# Shaping a two-helix binder for an LprI-family surface

How does a small protein grip a surface that is both oily and positively charged? The target, a lysozyme inhibitor LprI N-terminal domain-containing protein from Paraburkholderia, offers a mostly helical site where lysines and arginines lie among small apolar side chains and tyrosines. A binder has to cover the apolar parts while accommodating the charges beside them.

Target sequence: MLADSVKLYAYIRKISSGDKRIALDANYKLWGEKIKSDCNLIGFAFNEWKNEYSPDTDFQIAACRQKVAAQEFEFYKSLTCPDDMETSAAPKCAAIQKVLGAGR

The starting binder, a 73-residue design with two helices facing the site: PSIEEILQTISDILTTIIAFLFQIAWEAEDRAEEGEDPEVNSRIVAILDKIIDGLLDRVMIVFDLLEEESQNN

In silico complex, binder last:
Amino acid sequence: MLADSVKLYAYIRKISSGDKRIALDANYKLWGEKIKSDCNLIGFAFNEWKNEYSPDTDFQIAACRQKVAAQEFEFYKSLTCPDDMETSAAPKCAAIQKVLGAGR
Amino acid sequence: PSIEEILQTISDILTTIIAFLFQIAWEAEDRAEEGEDPEVNSRIVAILDKIIDGLLDRVMIVFDLLEEESQNN
Repeated sequence: MLADSVKLYAYIRKISSGDKRIALDANYKLWGEKIKSDCNLIGFAFNEWKNEYSPDTDFQIAACRQKVAAQEFEFYKSLTCPDDMETSAAPKCAAIQKVLGAGR
Repeated sequence: PSIEEILQTISDILTTIIAFLFQIAWEAEDRAEEGEDPEVNSRIVAILDKIIDGLLDRVMIVFDLLEEESQNN
């Protein structure tokens, strides 16, 4: 479970309001549904779409959850600290780095 | 540890708890949608939503304190 995505979500939520906050909350829930959906299919594919459940399936699902959580983190980071060099140097980027802590 | 380090630790703990509670709430929501004890599971979701909202309010206070600490030092 990726706590850094929750930090970014909470920070963006702090600076959002009204309809924009509602859209953010809906998006966060959709990311949760995406983890569930993608990783269910990963499990099926690992078992070759057969009616079986290999013991290693749990490792595959855990790896999938980490992968999708990393995509979520990068998406929320892009909302506050875009890759554009001009906007990524903005004070908002500095605030996000402080919230995430050193080396994140 | 510095005040900033303590505040970062608190935010780490709170956001970890929030992420865990979201997972539980979504699992309960799925059970309700599948017809498994839908009244009970819907109540679990409602309770967890209130707890999560309160924890998010506390995380936002910690973020404000972190910003204030940075400006004062």

All structures and outcomes here are computed predictions, and none has been checked by experiment. Each round alters the parent, meaning the best design so far, and is compared with it. Substitutions are always in the binder.

## Helix 2 and the middle of the site

Round 1. What does Phe63 to Tyr do, where the helix 2 phenylalanine lies against target Lys7, Ala10, Tyr11 and Val99?

Result: The modelled interaction gets stronger, and this design becomes the parent. Tyr63 keeps Ala10, Tyr11 and Val99, reaches target Lys14 and hydrogen-bonds to the backbone of Lys7. The hydroxyl probably adds a polar anchor while the ring goes on covering apolar surface. Elsewhere, binder Asp53 loses its salt bridge to target Arg13.

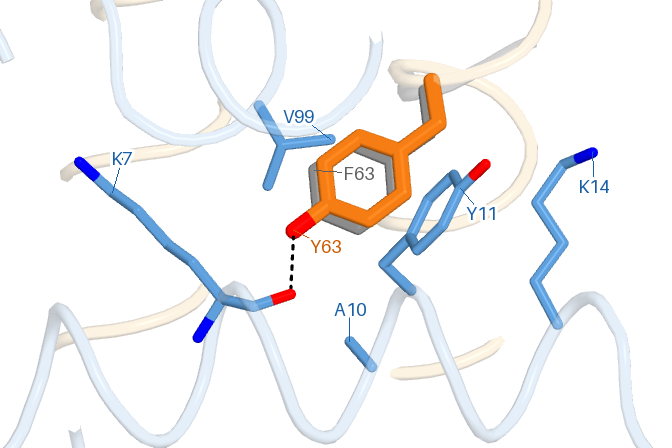
Phe63 to Tyr beside target Lys7, Ala10, Tyr11, Lys14 and Val99, with the old side chain gray, the new one orange and target residues blue. Dashes in these pictures mark polar contacts in a single prediction; only those that persist from model to model count as bonds in the text.

## The far end of helix 1

Round 2. Binder Glu29 forms a salt bridge with the target's Lys29. What follows from Glu29 to Lys?

Result: A large predicted loss, and the variant cannot be placed reliably on the target. Reversing the charge turns an attractive pair into two neighboring positive groups, which is the likely cause.

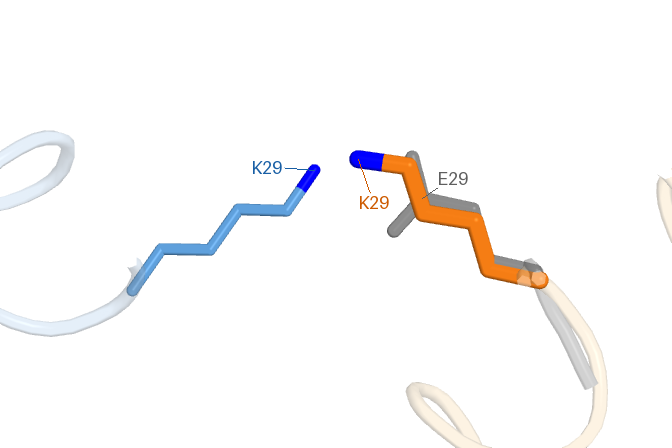
Glu29 to Lys near target Lys29, with the variant laid onto the parent's pose.

## Where both helices meet the target's N-terminal helix

Round 3. Val59, on helix 2, only grazes target Ala10. How does Val59 to Ile fare?

Result: It comes out far behind in the prediction. Ile59 makes no more of Ala10 than valine did. Binder Tyr63 gains packing with target Lys7 but loses Lys14, while binder Leu56 and Met60 lose target Tyr9 and Arg13, respectively. The extra methyl group may disturb how the helix sits.

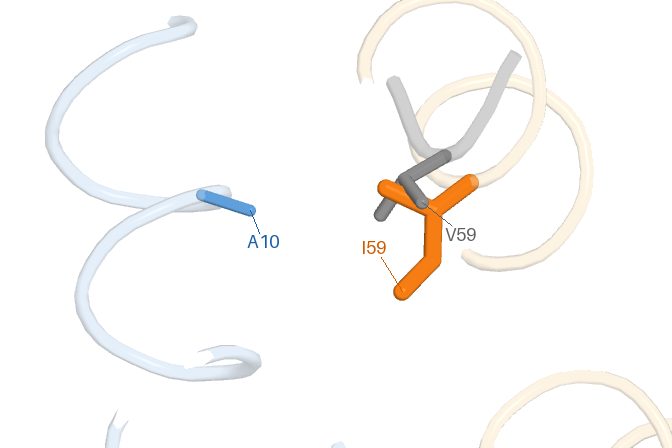
Val59 to Ile next to target Ala10.

Round 4. What about Ala19 to Val, at a helix 1 position in light contact with target Leu2, Val6 and Tyr28?

Result: The variant is expected to be a much weaker binder, and its placement is uncertain. The helix may pass too close to the target here to admit a larger side chain. Valine also favors helices less than alanine does.

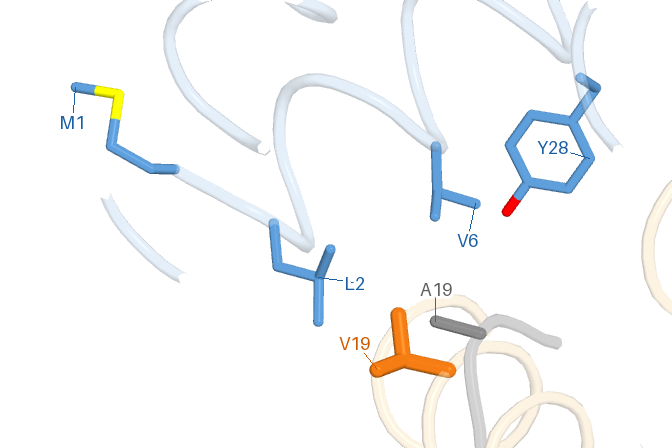
Ala19 to Val among target Met1, Leu2, Val6 and Tyr28.

Round 5. On helix 2, Leu56 rests against target Tyr9, Ala10 and Arg13, and Leu66 brushes Lys98. What happens with Leu56 to Asn together with Leu66 to Tyr?

Result: The pair is predicted to diminish binding sharply, and no dependable arrangement of the complex emerges. Polar asparagine would be a poor cover for the patch under Leu56, but the bulkier Tyr66 could also be responsible.

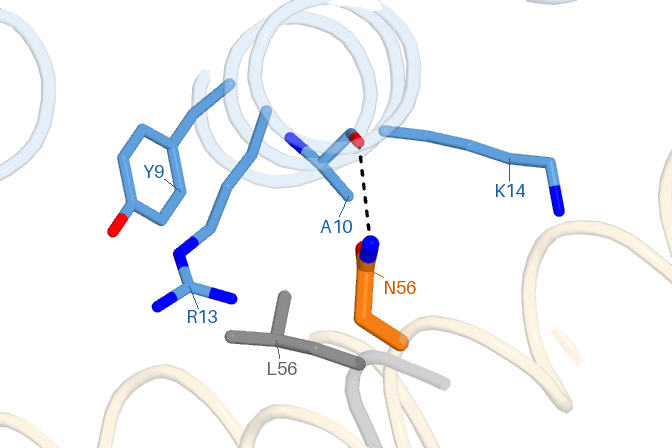
Leu56 to Asn with target Tyr9, Ala10, Arg13 and Lys14.

## Helix 1 and the lysines along its path

Round 6. Binder Asp12 and Asp30 form salt bridges with target Lys7 and Lys36, respectively. What is the effect of Asp12 to Glu plus Asp30 to Gln?

Result: The modelled interaction gets much weaker. Glu12 still pairs with Lys7, but Gln30 hardly reaches Lys36, and binder Trp26 loses target Tyr28 and Lys29. Either the longer acid or the missing charge could unsettle the helix, and this round cannot separate them.

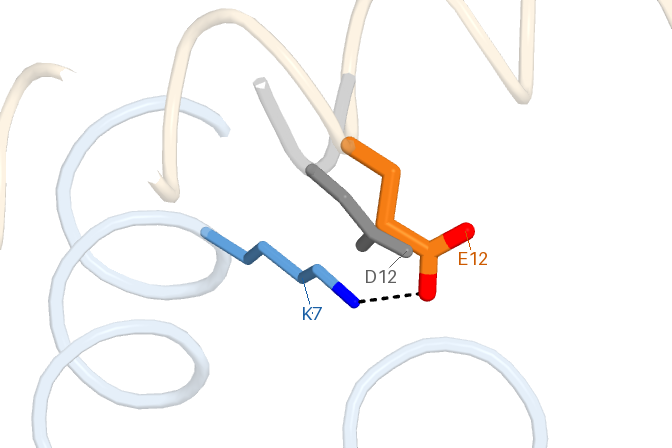
Asp12 to Glu facing target Lys7.

Round 7. How does Asp12 to Tyr alone compare, given the aspartate's salt bridge to target Lys7?

Result: A predicted loss. The ring lies against Lys7 but cannot form an ion pair with it. Binder Ser70 gains a hydrogen bond to target Lys98, which apparently does not make up for the charge.

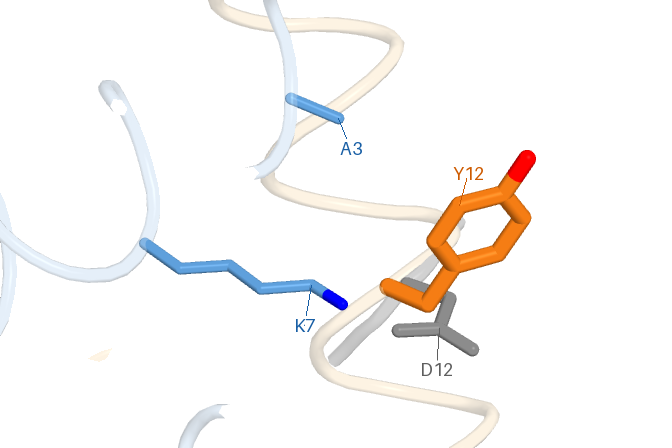
Asp12 to Tyr near target Ala3 and Lys7.

Round 8. Binder Gln8 skims target Lys98, Gly101 and Ala102, while Asp30 pairs with Lys36. What comes of Gln8 to Trp combined with Asp30 to Leu?

Result: This design comes out ahead in the prediction and is the new parent. Trp8 settles against target Lys98, Val99 and Arg104, and Leu30 against Lys36. The binder shifts, so that its Asp12 also pairs with Arg104 and its Ala19 meets target Ala3, while its Phe22 exchanges target Tyr9 for Met1.

Lysine and arginine have long hydrocarbon stems, which both new side chains may be exploiting. Neither substitution is tested alone, so the credit belongs to the pair.

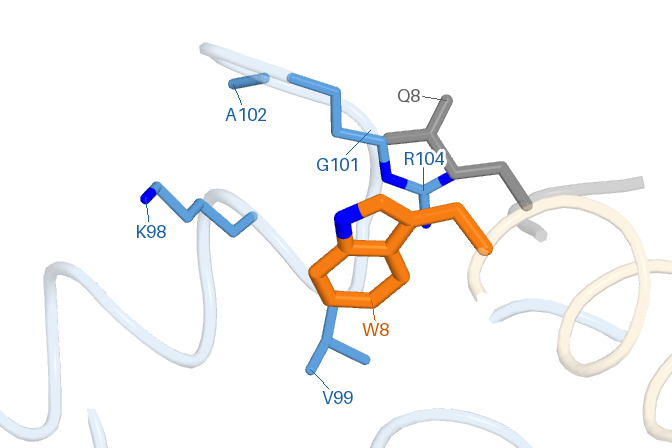
Gln8 to Trp with target Lys98, Val99, Gly101, Ala102 and Arg104.

Round 9. With binder Ala19 now resting on target Ala3, what does Ala19 to Gln do?

Result: Predicted binding falls steeply. The binder moves and Gln19 ends up against target Lys29. Binder Phe22 loses target Met1 and Val6, and Trp26 loses Ile35. Together with the valine result, this suggests that position 19 has little spare room, whether for polar or apolar atoms.

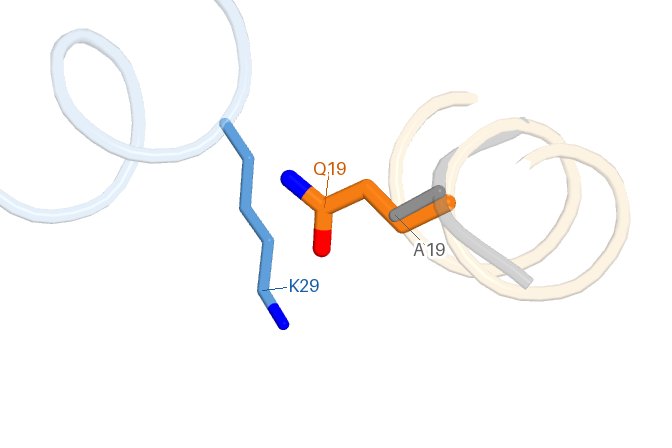
Ala19 to Gln near target Lys29, with the parent laid onto the new pose.

Round 10. Binder Asp12 now bridges to both Lys7 and Arg104 of the target. How does Asp12 to Asn perform?

Result: The variant is expected to be a weaker binder. Asn12 makes only faint contact with these residues, and binder Trp8 loses Arg104. Asparagine is nearly the same shape as aspartate, so the comparison points to the negative charge as the useful feature.

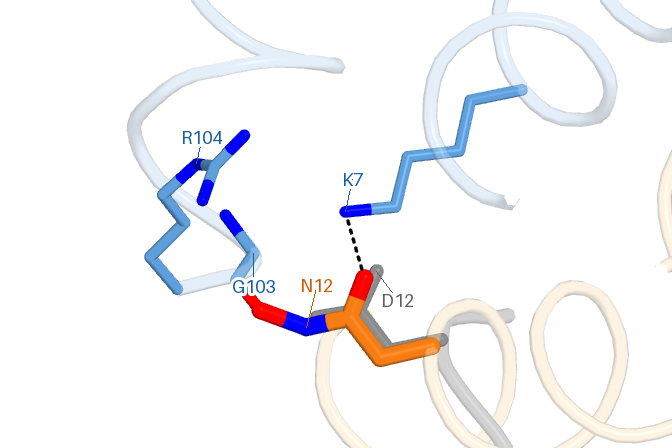
Asp12 to Asn beside target Lys7, Gly103 and Arg104.

Round 11. Asp12 pairs with target Lys7 and Arg104, and Glu67 on helix 2 with target Lys14. What if Asp12 to Gln and Glu67 to Gln are made together?

Result: The design falls far behind in the prediction, with no trustworthy position on the target. Removing acids from both helices plausibly costs too much attraction to this basic surface, though each substitution's share is unknown.

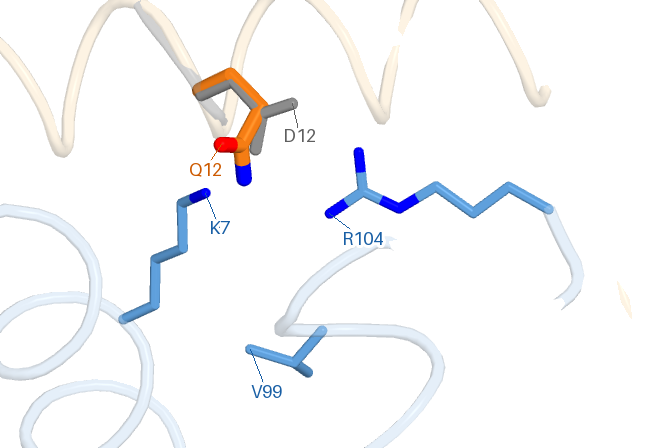
Asp12 to Gln with target Lys7, Val99 and Arg104, the variant laid onto the parent's pose.

## The helix 1 face, from target Val6 to Arg65

Round 12. Binder Trp26 lies against target Ile35, Lys36 and Arg65. What is the outcome of Trp26 to Asp?

Result: The predicted loss is large. The binder adopts another pose, with Asp26 against target Ile22. Although an acid might seem suited to the nearby charges, the broad ring probably supplies packing that a short, charged side chain cannot.

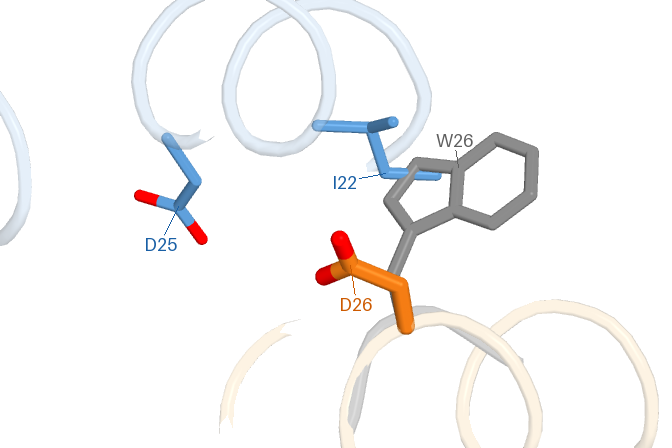
Trp26 to Asp near target Ile22 and Asp25, with the parent laid onto the new pose.

Round 13. Binder Glu33 touches target Lys36 and forms a salt bridge with it. How does Glu33 to His turn out?

Result: The modelled interaction weakens greatly. The binder docks differently, and His33 finds no lasting partner. Losing a negative charge near Lys36 may contribute, but the contacts alone do not explain so large a change.

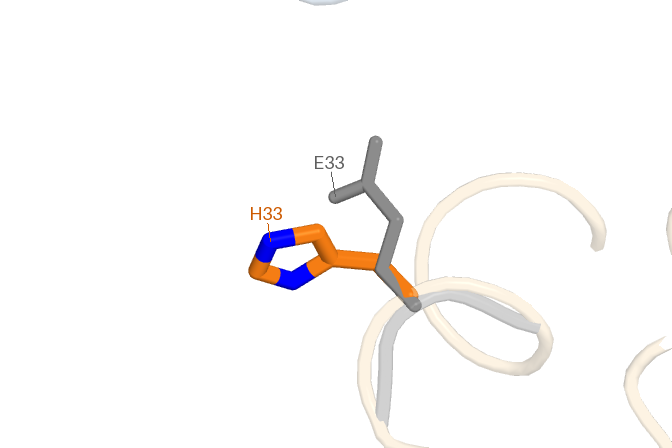
Glu33 to His, with the parent laid onto the new pose and no target residue near enough to draw.

Round 14. What happens with Ile18 to Phe, where the isoleucine sits against target Val6?

Result: This substitution is predicted to diminish binding severely. Phe18 reaches target Val6, Tyr9, Ala10 and Arg13, but in a different pose. The ring probably does not fit the parent's arrangement, and touching more residues does not compensate.

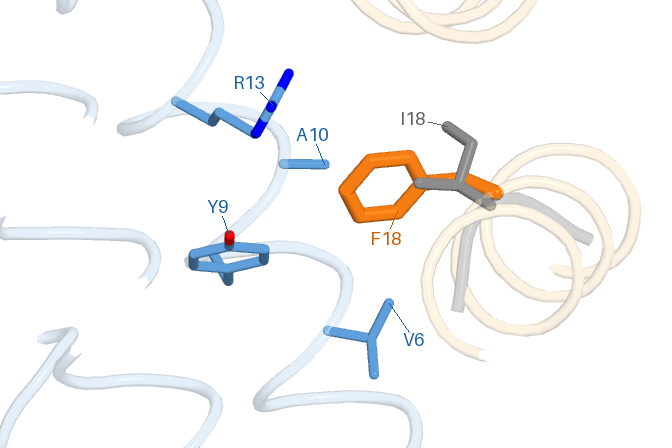
Ile18 to Phe with target Val6, Tyr9, Ala10 and Arg13, the parent laid onto the new pose.

Round 15. Binder Glu27 has no persistent contact with the target. What does Glu27 to Asp change?

Result: It brings a predicted gain and is carried forward as the parent. Asp27 forms a salt bridge with target Arg65, and binder Ala19, Gln23 and Trp26 all gain contact with target Leu2. The shorter side chain may hold its charge in a better place for the arginine. The gain comes even though binder Leu30 leaves target Lys36 and Glu33 loses its salt bridge there, so that bridge appears dispensable.

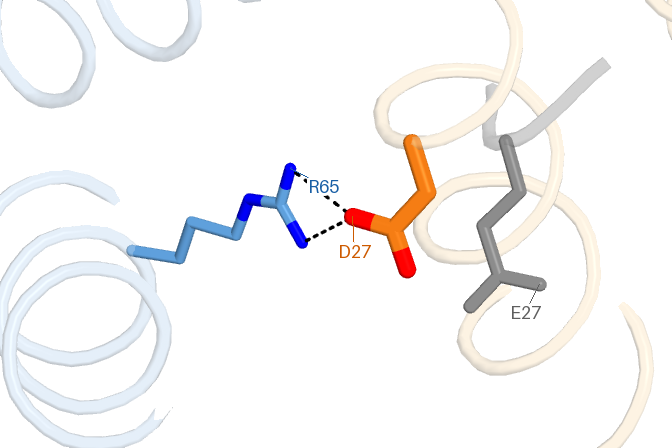
Glu27 to Asp facing target Arg65.

Round 16. Binder Leu30 now lies against target Asn40, and Glu67 pairs with target Lys14. What do Leu30 to Phe and Glu67 to Asp do together?

Result: Predicted binding is essentially unchanged, and the parent stays. Phe30 keeps Asn40 and adds target Phe44, while Asp67 preserves the salt bridge. Both positions may be tolerant, although opposing effects could also cancel.

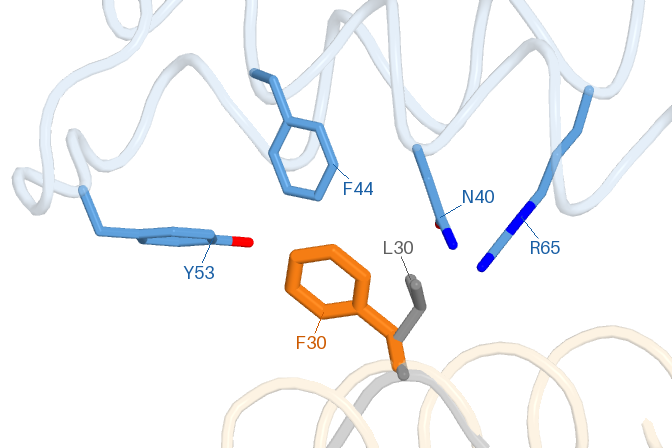
Leu30 to Phe near target Asn40, Phe44, Tyr53 and Arg65.

## The whole interface

The best design is the one from round 15, carrying Gln8 to Trp, Glu27 to Asp, Asp30 to Leu and Phe63 to Tyr. It comes out far ahead of the start in the prediction, and its interface is modelled with confidence.

Its sequence: PSIEEILWTISDILTTIIAFLFQIAWDAELRAEEGEDPEVNSRIVAILDKIIDGLLDRVMIVYDLLEEESQNN

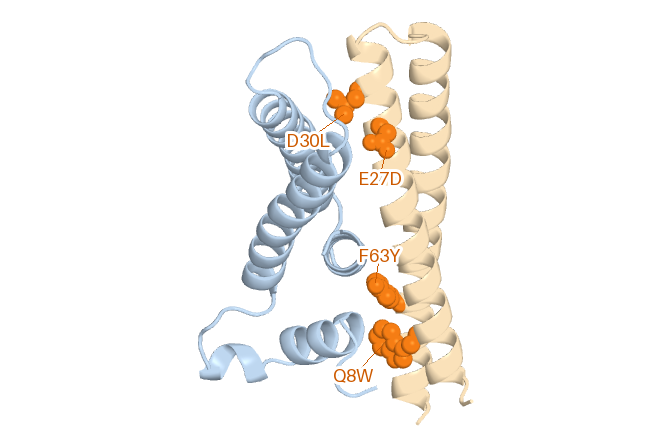
The final complex, with the target pale blue, the binder pale orange and the side chains that differ from the start as orange spheres.

What does this target want from a binder? The predictions favor large aromatic side chains at particular binder positions: Trp26 against target Leu2, Ile35, Lys36 and Arg65, and Tyr63 against Ala10, Tyr11, Lys14 and Val99. Trp8, over target Lys98, Val99 and Arg104, is favored in combination with Leu30.

They also favor acids facing the target's positive charges: Asp12 at Lys7 and Arg104, Asp27 at Arg65, and Glu29, which ends up paired with Lys36. Binder Asp64 and Glu67 both meet target Lys14, and aspartate seems acceptable at 67 as well.

Along the target's N-terminal helix, the predictions favor keeping the binder's Ile18, Ala19 and Val59 at their present size. Binder Phe22 and Leu56 add apolar cover, though neither is tested alone. The changes to avoid are added bulk at 18, 19 or 59, a neutral residue at 12, a positive charge at 29, histidine at 33 and a small acid in place of Trp26.